# Side-chain edits to a minibinder against an HTH DeoR-type domain-containing protein

A surface that mixes hydrocarbon with polar and charged groups poses a double problem: a binder must cover the oily parts while compensating any polar group that it cuts off from water. The site considered here, on an HTH DeoR-type domain-containing protein from a Patescibacteria bacterium, is such a surface.

Target sequence: MEENNNRNNLSKIERQRTILNLLTDKTSITLMELENYLDCSRITIQRDLVELENKGLLNRVHGGATLKNFDLANYGHDKRLLIQSDKKKKIAKKVISLIKSDMYIFMDASSTSYFLSEQIFPDNVRVVTSGIDTFLNLQKNKNIQVVLTGGRINPLNRTLVGPEAISIIKQFHFNIAFFSADSIIKNKGVYSSDEEAAAVASAGIEHSNKRILLFDSSKVHIHGGAKVCDLDVVDNIVTDDVRNPHILSLFEGKIL

The starting design is a minibinder of 63 residues: MDNLDVERVEEDGEIKYYLRQKKSGKISVYRRDKDGRYTLRPAPGLTSEEARDVIEFVLSLPS

Modelled complex:
């Protein structure tokens, strides 16, 4: 009995979104992993992968699919907001209580920082951000004085990077820096697939008293990238999955 | 854009766009260097609508 007759278009859309979510988490995935997770025929999954590749959302490889490191950086902020939003909202709700009146805050350009910008802030907070959409949200709030860094625009990510962005960040000292990453490597540090975003986040971290890593459980695997910071520089990690064995082994006593 | 006065200046292989908000007078600068890379310096204190105007202008330019 085939299951495709009652949910063809909705099932297809949801299935393809699930494939993209898994790739965002893993960077690469095999056909066997997709078959097991989706409980779909290999032929159905291969057709989905062809469609997604034609849309420029992934690369097909022998036996599976992968995201390019540079294509992840250009994946687009809007698409990242659609993927895994519940996990990122959960993180944002946990961290808003750390923000107190009169603080100076650095918020990176990550989608998790965007969801933090949607929370209710205390009075008289100053925020510096390299995220265009994060800036636009915070600007609506009269309790907040927000500074958008300058720099070179990445129009897909809607982020600002480069020496001008870093120069603006260095003019401040922050009570807290909120930043995200794509991977954590034991005994090495915290890494991002976006080299220029890593440099901007590193500047915010260097100019802060407290450094809070926002790391949703959809981010799972060690892969190449640009270093954001050493692991021991992170004061706390906030995650939607506090029982993740990888995170527990790296950040014991720092998980909020 | 209807809310921006745009002045384009080309000098020494660089292109600068001065983006003046018609109502507030705030000026953002969007610059293309000799290598063809664009950078944005938003004016301090832009409102959300003013920042959108600046961003929409920047994204409307050919890459």
């Amino acid at each position: 009995m085939e299951e495709n007759n009652n949910r063809n278009n909705l099932s297809k859309i949801e299935r393809q979104r699930t494939i993209l979510n898994l790739l965002t988490d893993k960077t690469s995935i095999t056909l066997m992993e997709l078959e097991n997770y989706l409980d779909c025929s290999r032929i159905t999954i291969q057709r989905d992968l062809v469609e997604l590749e034609n849309k420029g959302l992934l690369n097909r490889v022998h036996g599976g699919a992968t995201l390019k490191n540079f294509d992840l950086a250009n994946y687009g902020h809007d698409k990242r907001l659609l993927i895994q939003s519940d996990k990122k909202k959960k993180i944002a709700k946990k961290v808003i209580s750390l923000i107190k009146s009169d603080m100076y805050i650095f918020m990176d350009a990550s989608s998790t920082s965007y969801f933090l910008s949607e929370q209710i802030f205390p009075d008289n907070v100053r925020v510096v951000t390299s995220g265009i959409d994060t800036f636009l949200n915070l600007q609506k709030n009269k309790n907040i004085q927000v500074v958008l860094t300058g720099g070179r625009i990445n129009p897909l990510n809607r982020t600002l990077v480069g020496p001008e962005a870093i120069s603006i960040i260095k003019q401040f000292h922050f009570n807290i820096a909120f930043f995200s990453a794509d991977s954590i490597i034991k005994n090495k540090g915290v890494y991002s697939s976006d080299e220029e975003a890593a440099a901007v986040a590193s500047a915010g971290i260097e100019h802060s008293n407290k450094r809070i890593l926002l790391f949703d459980s959809s981010k799972v695997h060690i892969h190449g990238g640009a270093k954001v910071c050493d692991l021991d520089v992170v004061d706390n990690i906030v995650t939607d999955d506090v029982r993740n064995p990888h995170i527990l082994s790296l950040f014991e006593g720092k998980i909020l | 854009m209807d809310n921006l006065d745009v002045e384009r200046v080309e000098e020494d292989g660089e292109i600068k766009y001065y983006l003046r908000q018609k109502k507030s007078g705030k000026i953002s600068v969007y610059r293309r260097d000799k290598d063809g890379r664009y950078t944005l310096r938003p004016a301090p204190g832009l409102t959300s609508e003013e920042a959108r105007d600046v961003i929409e202008f920047v994204l409307s330019l050919p890459s």

All structures and binding outcomes here are predictions from a modelled interface, not measurements.

At the start, the binder's fourth strand lies along target Gly151, Arg152 and Ile153, and its helix rests against target Ile132 and Phe135. Each trial edits the working design, meaning the best design so far, and is judged against it.

## 1. Leucine 46 to glycine

Binder Leu46 sits in the loop before the helix and has no lasting contact with the target. With glycine there, predicted binding is essentially unaffected. Gly46 makes no steady contact either, so the lost side chain probably contributes little to the interface. Leucine stays.

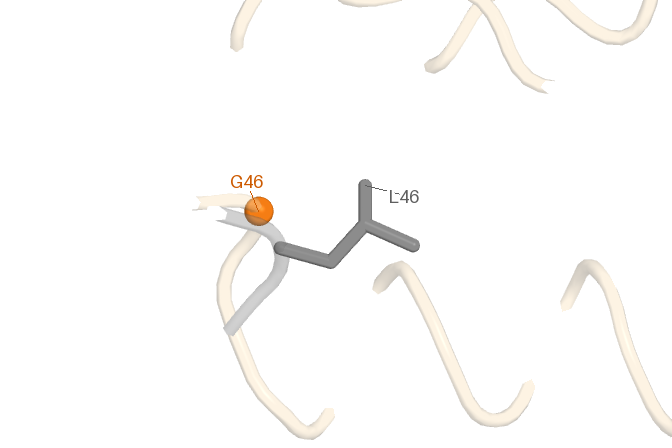
Leucine 46 (gray) to glycine (orange), with the old binder laid onto the new pose; target residues, blue in other close-ups, are too distant to be drawn. In every panel, a dashed line is a polar contact in that particular model; the text follows the consensus of the predictions, so the two can differ.

## 2. Leucine 59 to phenylalanine

Binder Leu59, late in the helix, has no consistent target partner at this stage. If phenylalanine replaces it, binding is expected to stay about flat. The ring reaches target Ile132, Pro155 and Arg158, but the added contact brings no clear benefit, and the edit is not kept.

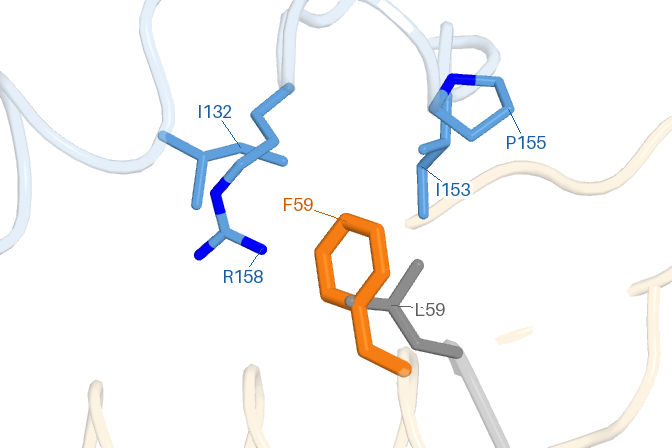
Leucine 59 to phenylalanine, with target Ile132, Ile153, Pro155 and Arg158.

## 3. Serine 48 to asparagine

Binder Ser48, near the start of the helix, only grazes target Gln139. In the model, asparagine appears to boost binding greatly. Asn48 hydrogen-bonds to the backbone of target Gln139, Ile144 and Val146, rests against Gln139, and also hydrogen-bonds to Gln145. Its amide reaches farther than a serine hydroxyl and carries separate donor and acceptor groups, which likely lets it bridge these residues. The edit enters the working design.

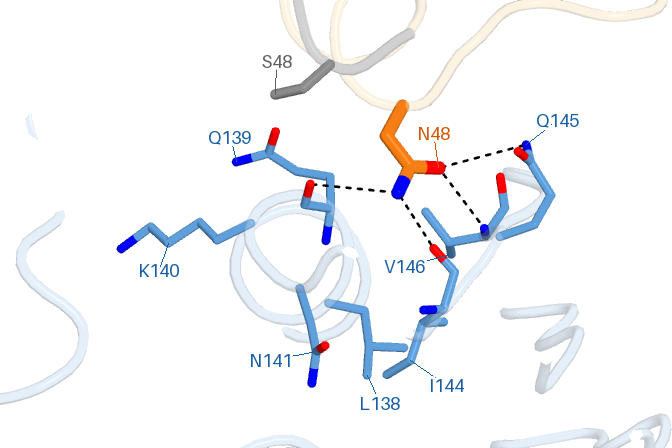
Serine 48 to asparagine, with target residues including Gln139, Ile144, Gln145 and Val146.

## 4. Arginine 41 to threonine

Binder Arg41, on the fourth strand, holds no steady contact with the target. The edit is predicted to be binding-neutral. Thr41 is likewise unengaged, suggesting that neither length nor positive charge matters much here. Arginine stays.

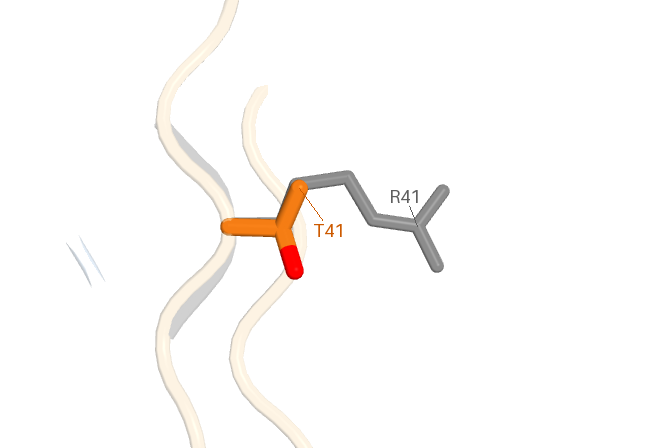
Arginine 41 to threonine, with no target residue near enough to be drawn.

## 5. Threonine 39 to asparagine

Binder Thr39, on the fourth strand, lies against target Gly151. With asparagine there, the binder is expected to bind about as strongly. Asn39 touches target Gly151 and Arg152 but gains no hydrogen bond, so its amide seems to offer nothing extra. Threonine is retained.

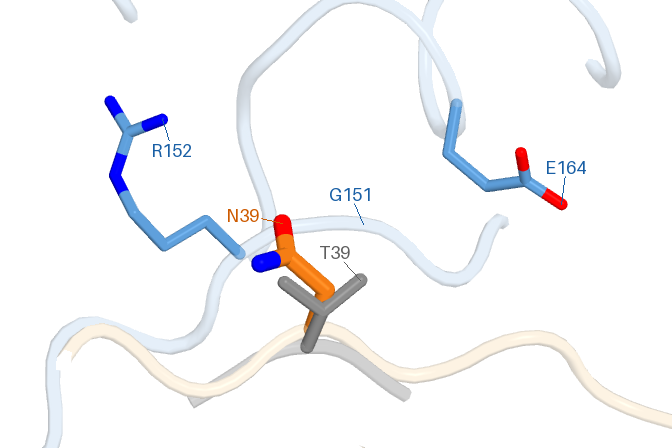
Threonine 39 to asparagine, with target Gly151, Arg152 and Glu164.

## 6. Tyrosine 38 to aspartate

Binder Tyr38, on the fourth strand, shares a backbone-to-backbone hydrogen bond with target Ile153. The prediction classes this edit as strongly affinity-reducing. The variant has no reliable placement on the target, so its contacts cannot be read. Aspartate is a poor strand former and is costly to desolvate, and either property could upset the backbone pairing. The edit is dropped.

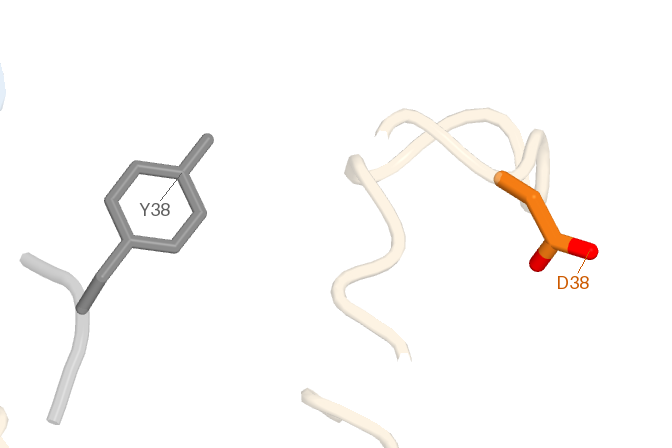
Tyrosine 38 to aspartate, laid onto the earlier design's pose, with no target residue near enough to be drawn.

## 7. Leucine 40 to aspartate

Binder Leu40, on the same strand, hydrogen-bonds through its backbone to that of target Gly151. With aspartate there, predicted binding suffers badly, and no trustworthy bound arrangement emerges. In the earlier pose the carboxylate would sit near target Leu148 and Ile153, nonpolar neighbours that probably cannot compensate its charge. Leucine stays.

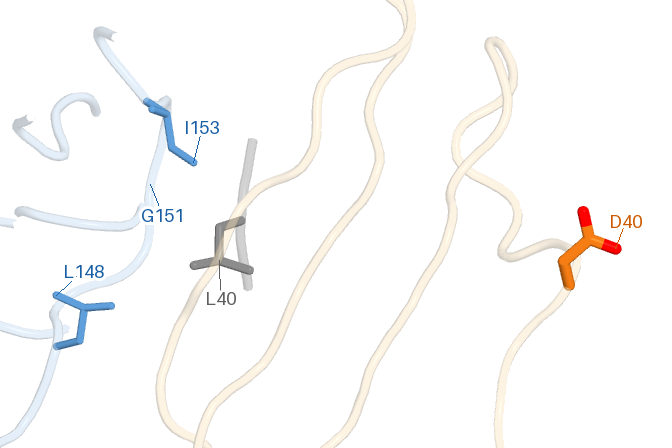
Leucine 40 to aspartate, laid onto the earlier design's pose, with target Leu148, Gly151 and Ile153.

## 8. Threonine 39 to isoleucine

Binder Thr39 contacts target Gly151 from the fourth strand. If isoleucine takes its place, computed binding stays roughly level. Ile39 leans on target Arg152 and Glu164 instead. Since threonine, asparagine and isoleucine fare alike, the position seems fairly indifferent to polarity. The working design is unchanged.

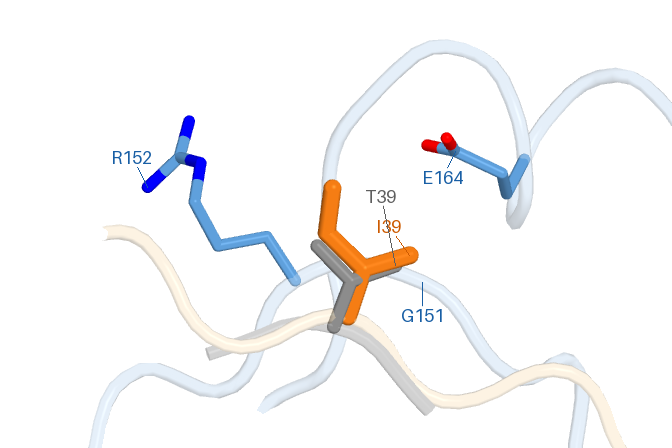
Threonine 39 to isoleucine, with target Gly151, Arg152 and Glu164.

## 9. Proline 42 to serine

Binder Pro42, in the loop after the fourth strand, sits against target Gly150. In the model, serine appears to compromise binding severely. The variant's position on the target is uncertain. Proline's ring may both cover the target backbone and restrain the binder's loop, neither of which a small, flexible serine would do well. Proline is retained.

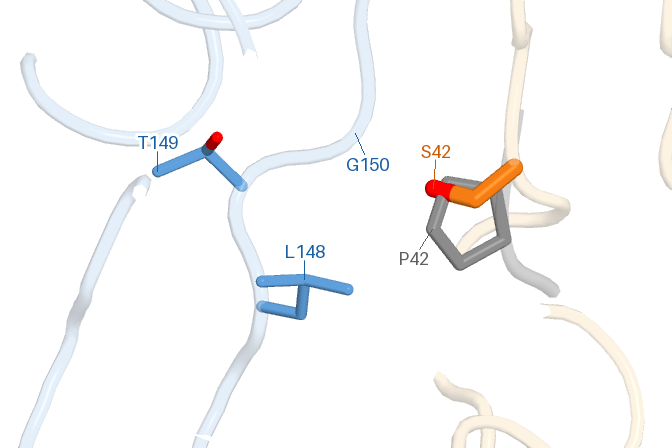
Proline 42 to serine, with target Leu148, Thr149 and Gly150.

## 10. Tyrosine 30 to glutamate

Binder Tyr30, on the third strand, touches target Ile153. The edit is a large predicted loss for binding. Glu30 finds no steady partner, while binder Leu40 gains contact with target Ile153 and Leu160. Binder Pro42 leaves target Gly150, and binder Asn48 loses its bonds to the backbone of target Ile144 and Val146. Replacing a ring with a charge thus seems to disturb the fit well beyond the edited position. Tyrosine stays.

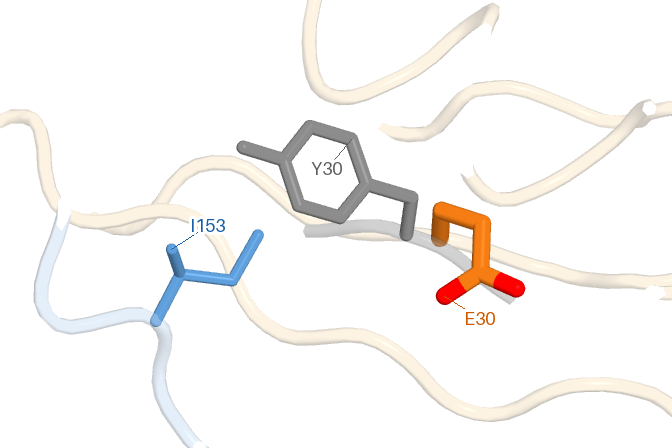
Tyrosine 30 to glutamate, with target Ile153.

## 11. Asparagine 48 to tryptophan

From the helix, binder Asn48 hydrogen-bonds to target Gln145 and to the backbone of Gln139, Ile144 and Val146. With tryptophan there, the binder is expected to bind far less strongly. The model yields no dependable complex. The indole is probably too bulky for this niche and cannot reproduce the amide's bonding pattern. The edit is discarded.

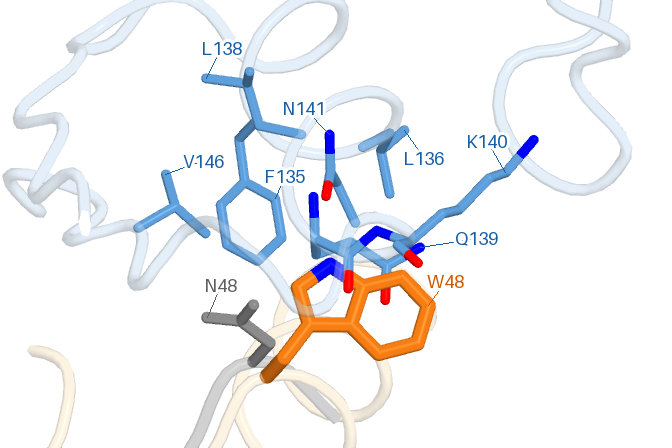
Asparagine 48 to tryptophan, laid onto the earlier design's pose, with target residues including Phe135, Leu138, Gln139 and Val146.

## 12. Asparagine 48 to valine

Binder Asn48 again starts with its hydrogen bonds to target Gln139, Ile144, Gln145 and Val146. The valine variant is classed as having much lower predicted affinity, and it cannot be placed with confidence. Valine is close to asparagine in size, but its side chain cannot hydrogen-bond, which suggests that compactness alone is insufficient. Asparagine stays.

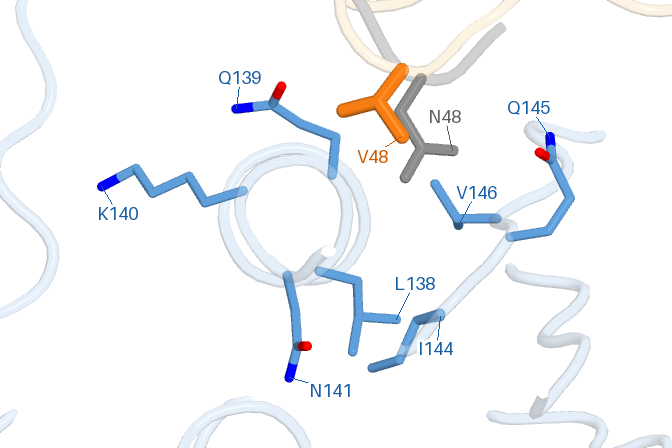
Asparagine 48 to valine, laid onto the earlier design's pose, with target residues including Gln139, Ile144, Gln145 and Val146.

## 13. Tyrosine 38 to methionine

Binder Tyr38 pairs its backbone with that of target Ile153. With methionine there, predicted binding improves. Met38 preserves the hydrogen bond and adds contact with target Pro155. A flexible, nonpolar chain probably settles against the proline ring better than a rigid tyrosine or a charged aspartate can. Met38 joins Asn48 in the working design.

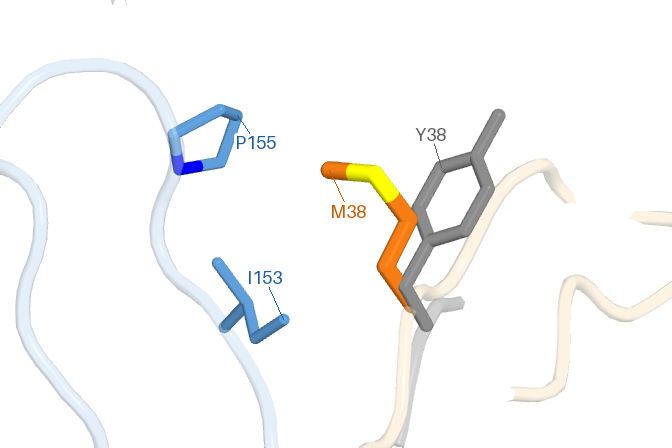
Tyrosine 38 to methionine, with target Ile153 and Pro155.

## 14. Valine 58 to methionine

Binder Val58, in the helix, just brushes target Ile153. If methionine is substituted, binding is expected to remain much the same. Met58 makes fuller contact with Ile153 and binder Thr39 gains target Arg152, but binder Ile55 loses target Ile132. These changes may cancel. Valine is retained.

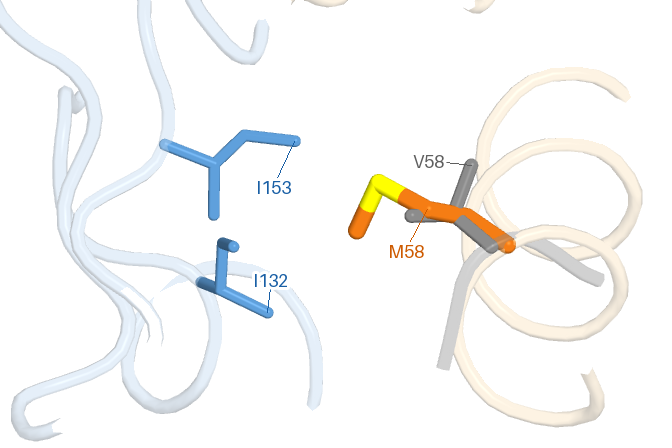
Valine 58 to methionine, with target Ile132 and Ile153.

## 15. Isoleucine 55 to valine

Binder Ile55, in mid-helix, nestles among target Ile132, Phe135, Leu136 and Leu148. By the computation, valine appears to boost binding. Val55 touches only Phe135 and Leu136; elsewhere, binder Thr39 gains target Arg152 and binder Tyr30 loses target Ile153. The contacts do not readily explain the gain, though a smaller side chain might let the binder seat more comfortably. Val55 is carried forward with Met38 and Asn48.

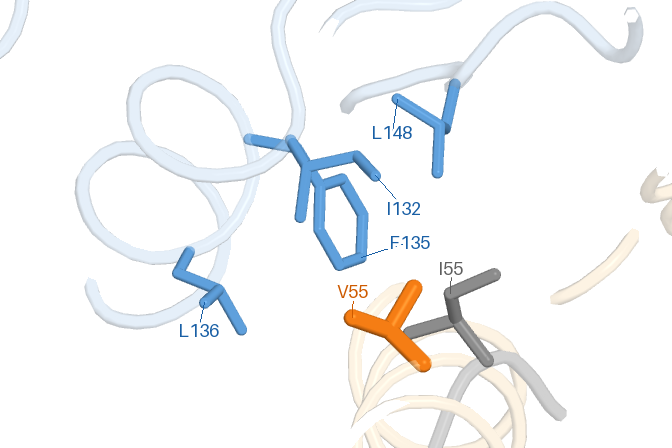
Isoleucine 55 to valine, with target Ile132, Phe135, Leu136 and Leu148.

## 16. Asparagine 48 to threonine

Binder Asn48 now rests against target Gln139 and bonds to the backbone of Gln139, Ile144 and Val146. Threonine is a large loss for modelled binding. Thr48 touches Gln139 and Val146 but keeps only the Val146 hydrogen bond. Binder Tyr30 and Arg52 gain target Ile153 and Phe135, respectively, while binder Thr39 loses target Gly151 and Arg152. A short hydroxyl side chain apparently cannot span the groups that the amide bridges. The edit is dropped.

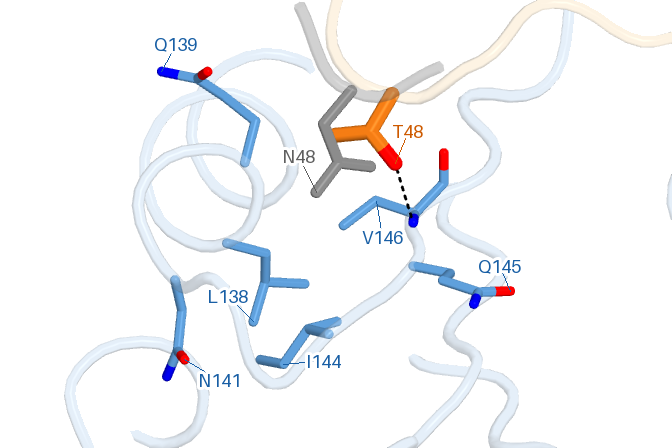
Asparagine 48 to threonine, with target residues including Gln139, Ile144 and Val146.

## 17. Asparagine 48 to aspartate

Binder Asn48 links the backbone of target Gln139, Ile144 and Val146. With aspartate there, the binder is predicted to bind much more weakly. Asp48 touches target Gln145 and Val146, hydrogen-bonding only to the latter's backbone. The pose shifts, and binder Thr39 and Pro42 lose target Gly151 and Thr149, respectively. Aspartate has nearly the same shape as asparagine, so the likely causes are the missing amide donor and a negative charge near backbone carbonyls. Asparagine stays.

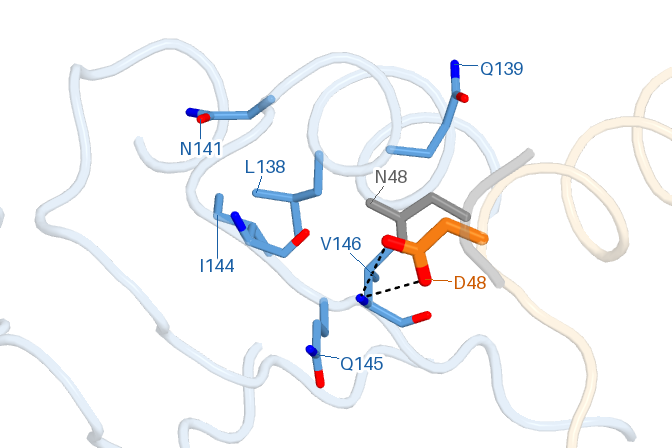
Asparagine 48 to aspartate, with target residues including Gln139, Gln145 and Val146.

## 18. Leucine 59 to arginine

In the working design, the binder's helical Leu59 now contacts target Leu72 and Arg158. The computed classification for arginine is strongly affinity-reducing. Arg59 lies against target Leu136 instead, and binder Tyr30 regains target Ile153. Repulsion from Arg158, or a charge amid nonpolar residues, could explain why arginine fares worse than the phenylalanine tolerated in an earlier design. Leucine is retained.

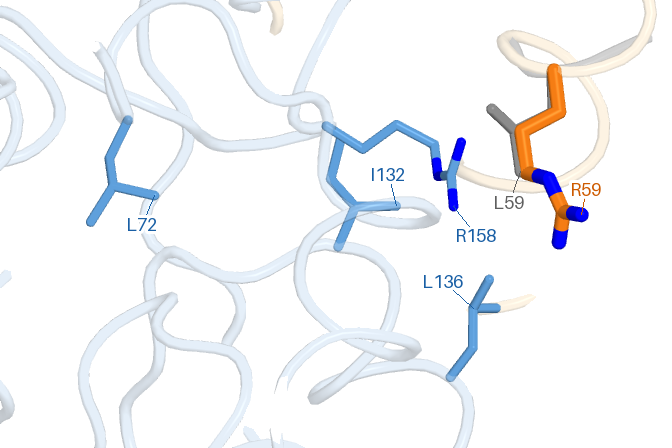
Leucine 59 to arginine, with target Leu72, Ile132, Leu136 and Arg158.

## The final design

The best design is that of trial 15, which combines serine 48 to asparagine, tyrosine 38 to methionine and isoleucine 55 to valine. It is predicted to bind far better than the starting design, and its interface is modelled with confidence.

Final sequence: MDNLDVERVEEDGEIKYYLRQKKSGKISVYRRDKDGRMTLRPAPGLTNEEARDVVEFVLSLPS

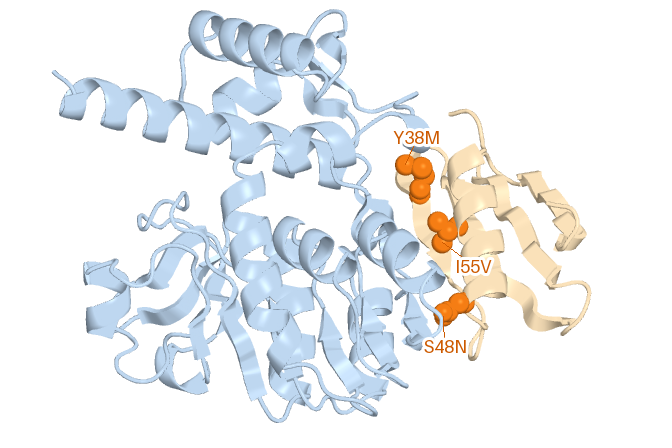
The whole final complex, with the target pale blue, the binder pale orange and the side chains that differ from the start as orange spheres.

## What this target wants from a binder

The predictions favor asparagine at binder position 48, where a compact, neutral amide can bridge the backbone of target Gln139, Ile144 and Val146. Serine, threonine, aspartate, valine and tryptophan all fall far short.

They also favor a strand whose positions 38 and 40 pair with the backbone of target Ile153 and Gly151 and carry nonpolar side chains: methionine at 38, reaching target Pro155, and leucine at 40. Binder Pro42 and Tyr30 are worth preserving, although the tyrosine has no steady target contact in the final design. On the binder's helix, valine is preferred to isoleucine at 55, against target Phe135 and Leu136, and an uncharged, hydrophobic residue suits 59, near target Leu72 and Arg158.

The predictions argue against acidic residues at binder positions 30, 38, 40 and 48, serine at 42 and arginine at 59. Positions 39, 41, 46 and 58 tolerate the edits tried without benefiting. Added contact alone is a poor guide to predicted binding here, and matching each side chain's size and chemistry to its surroundings appears to matter more.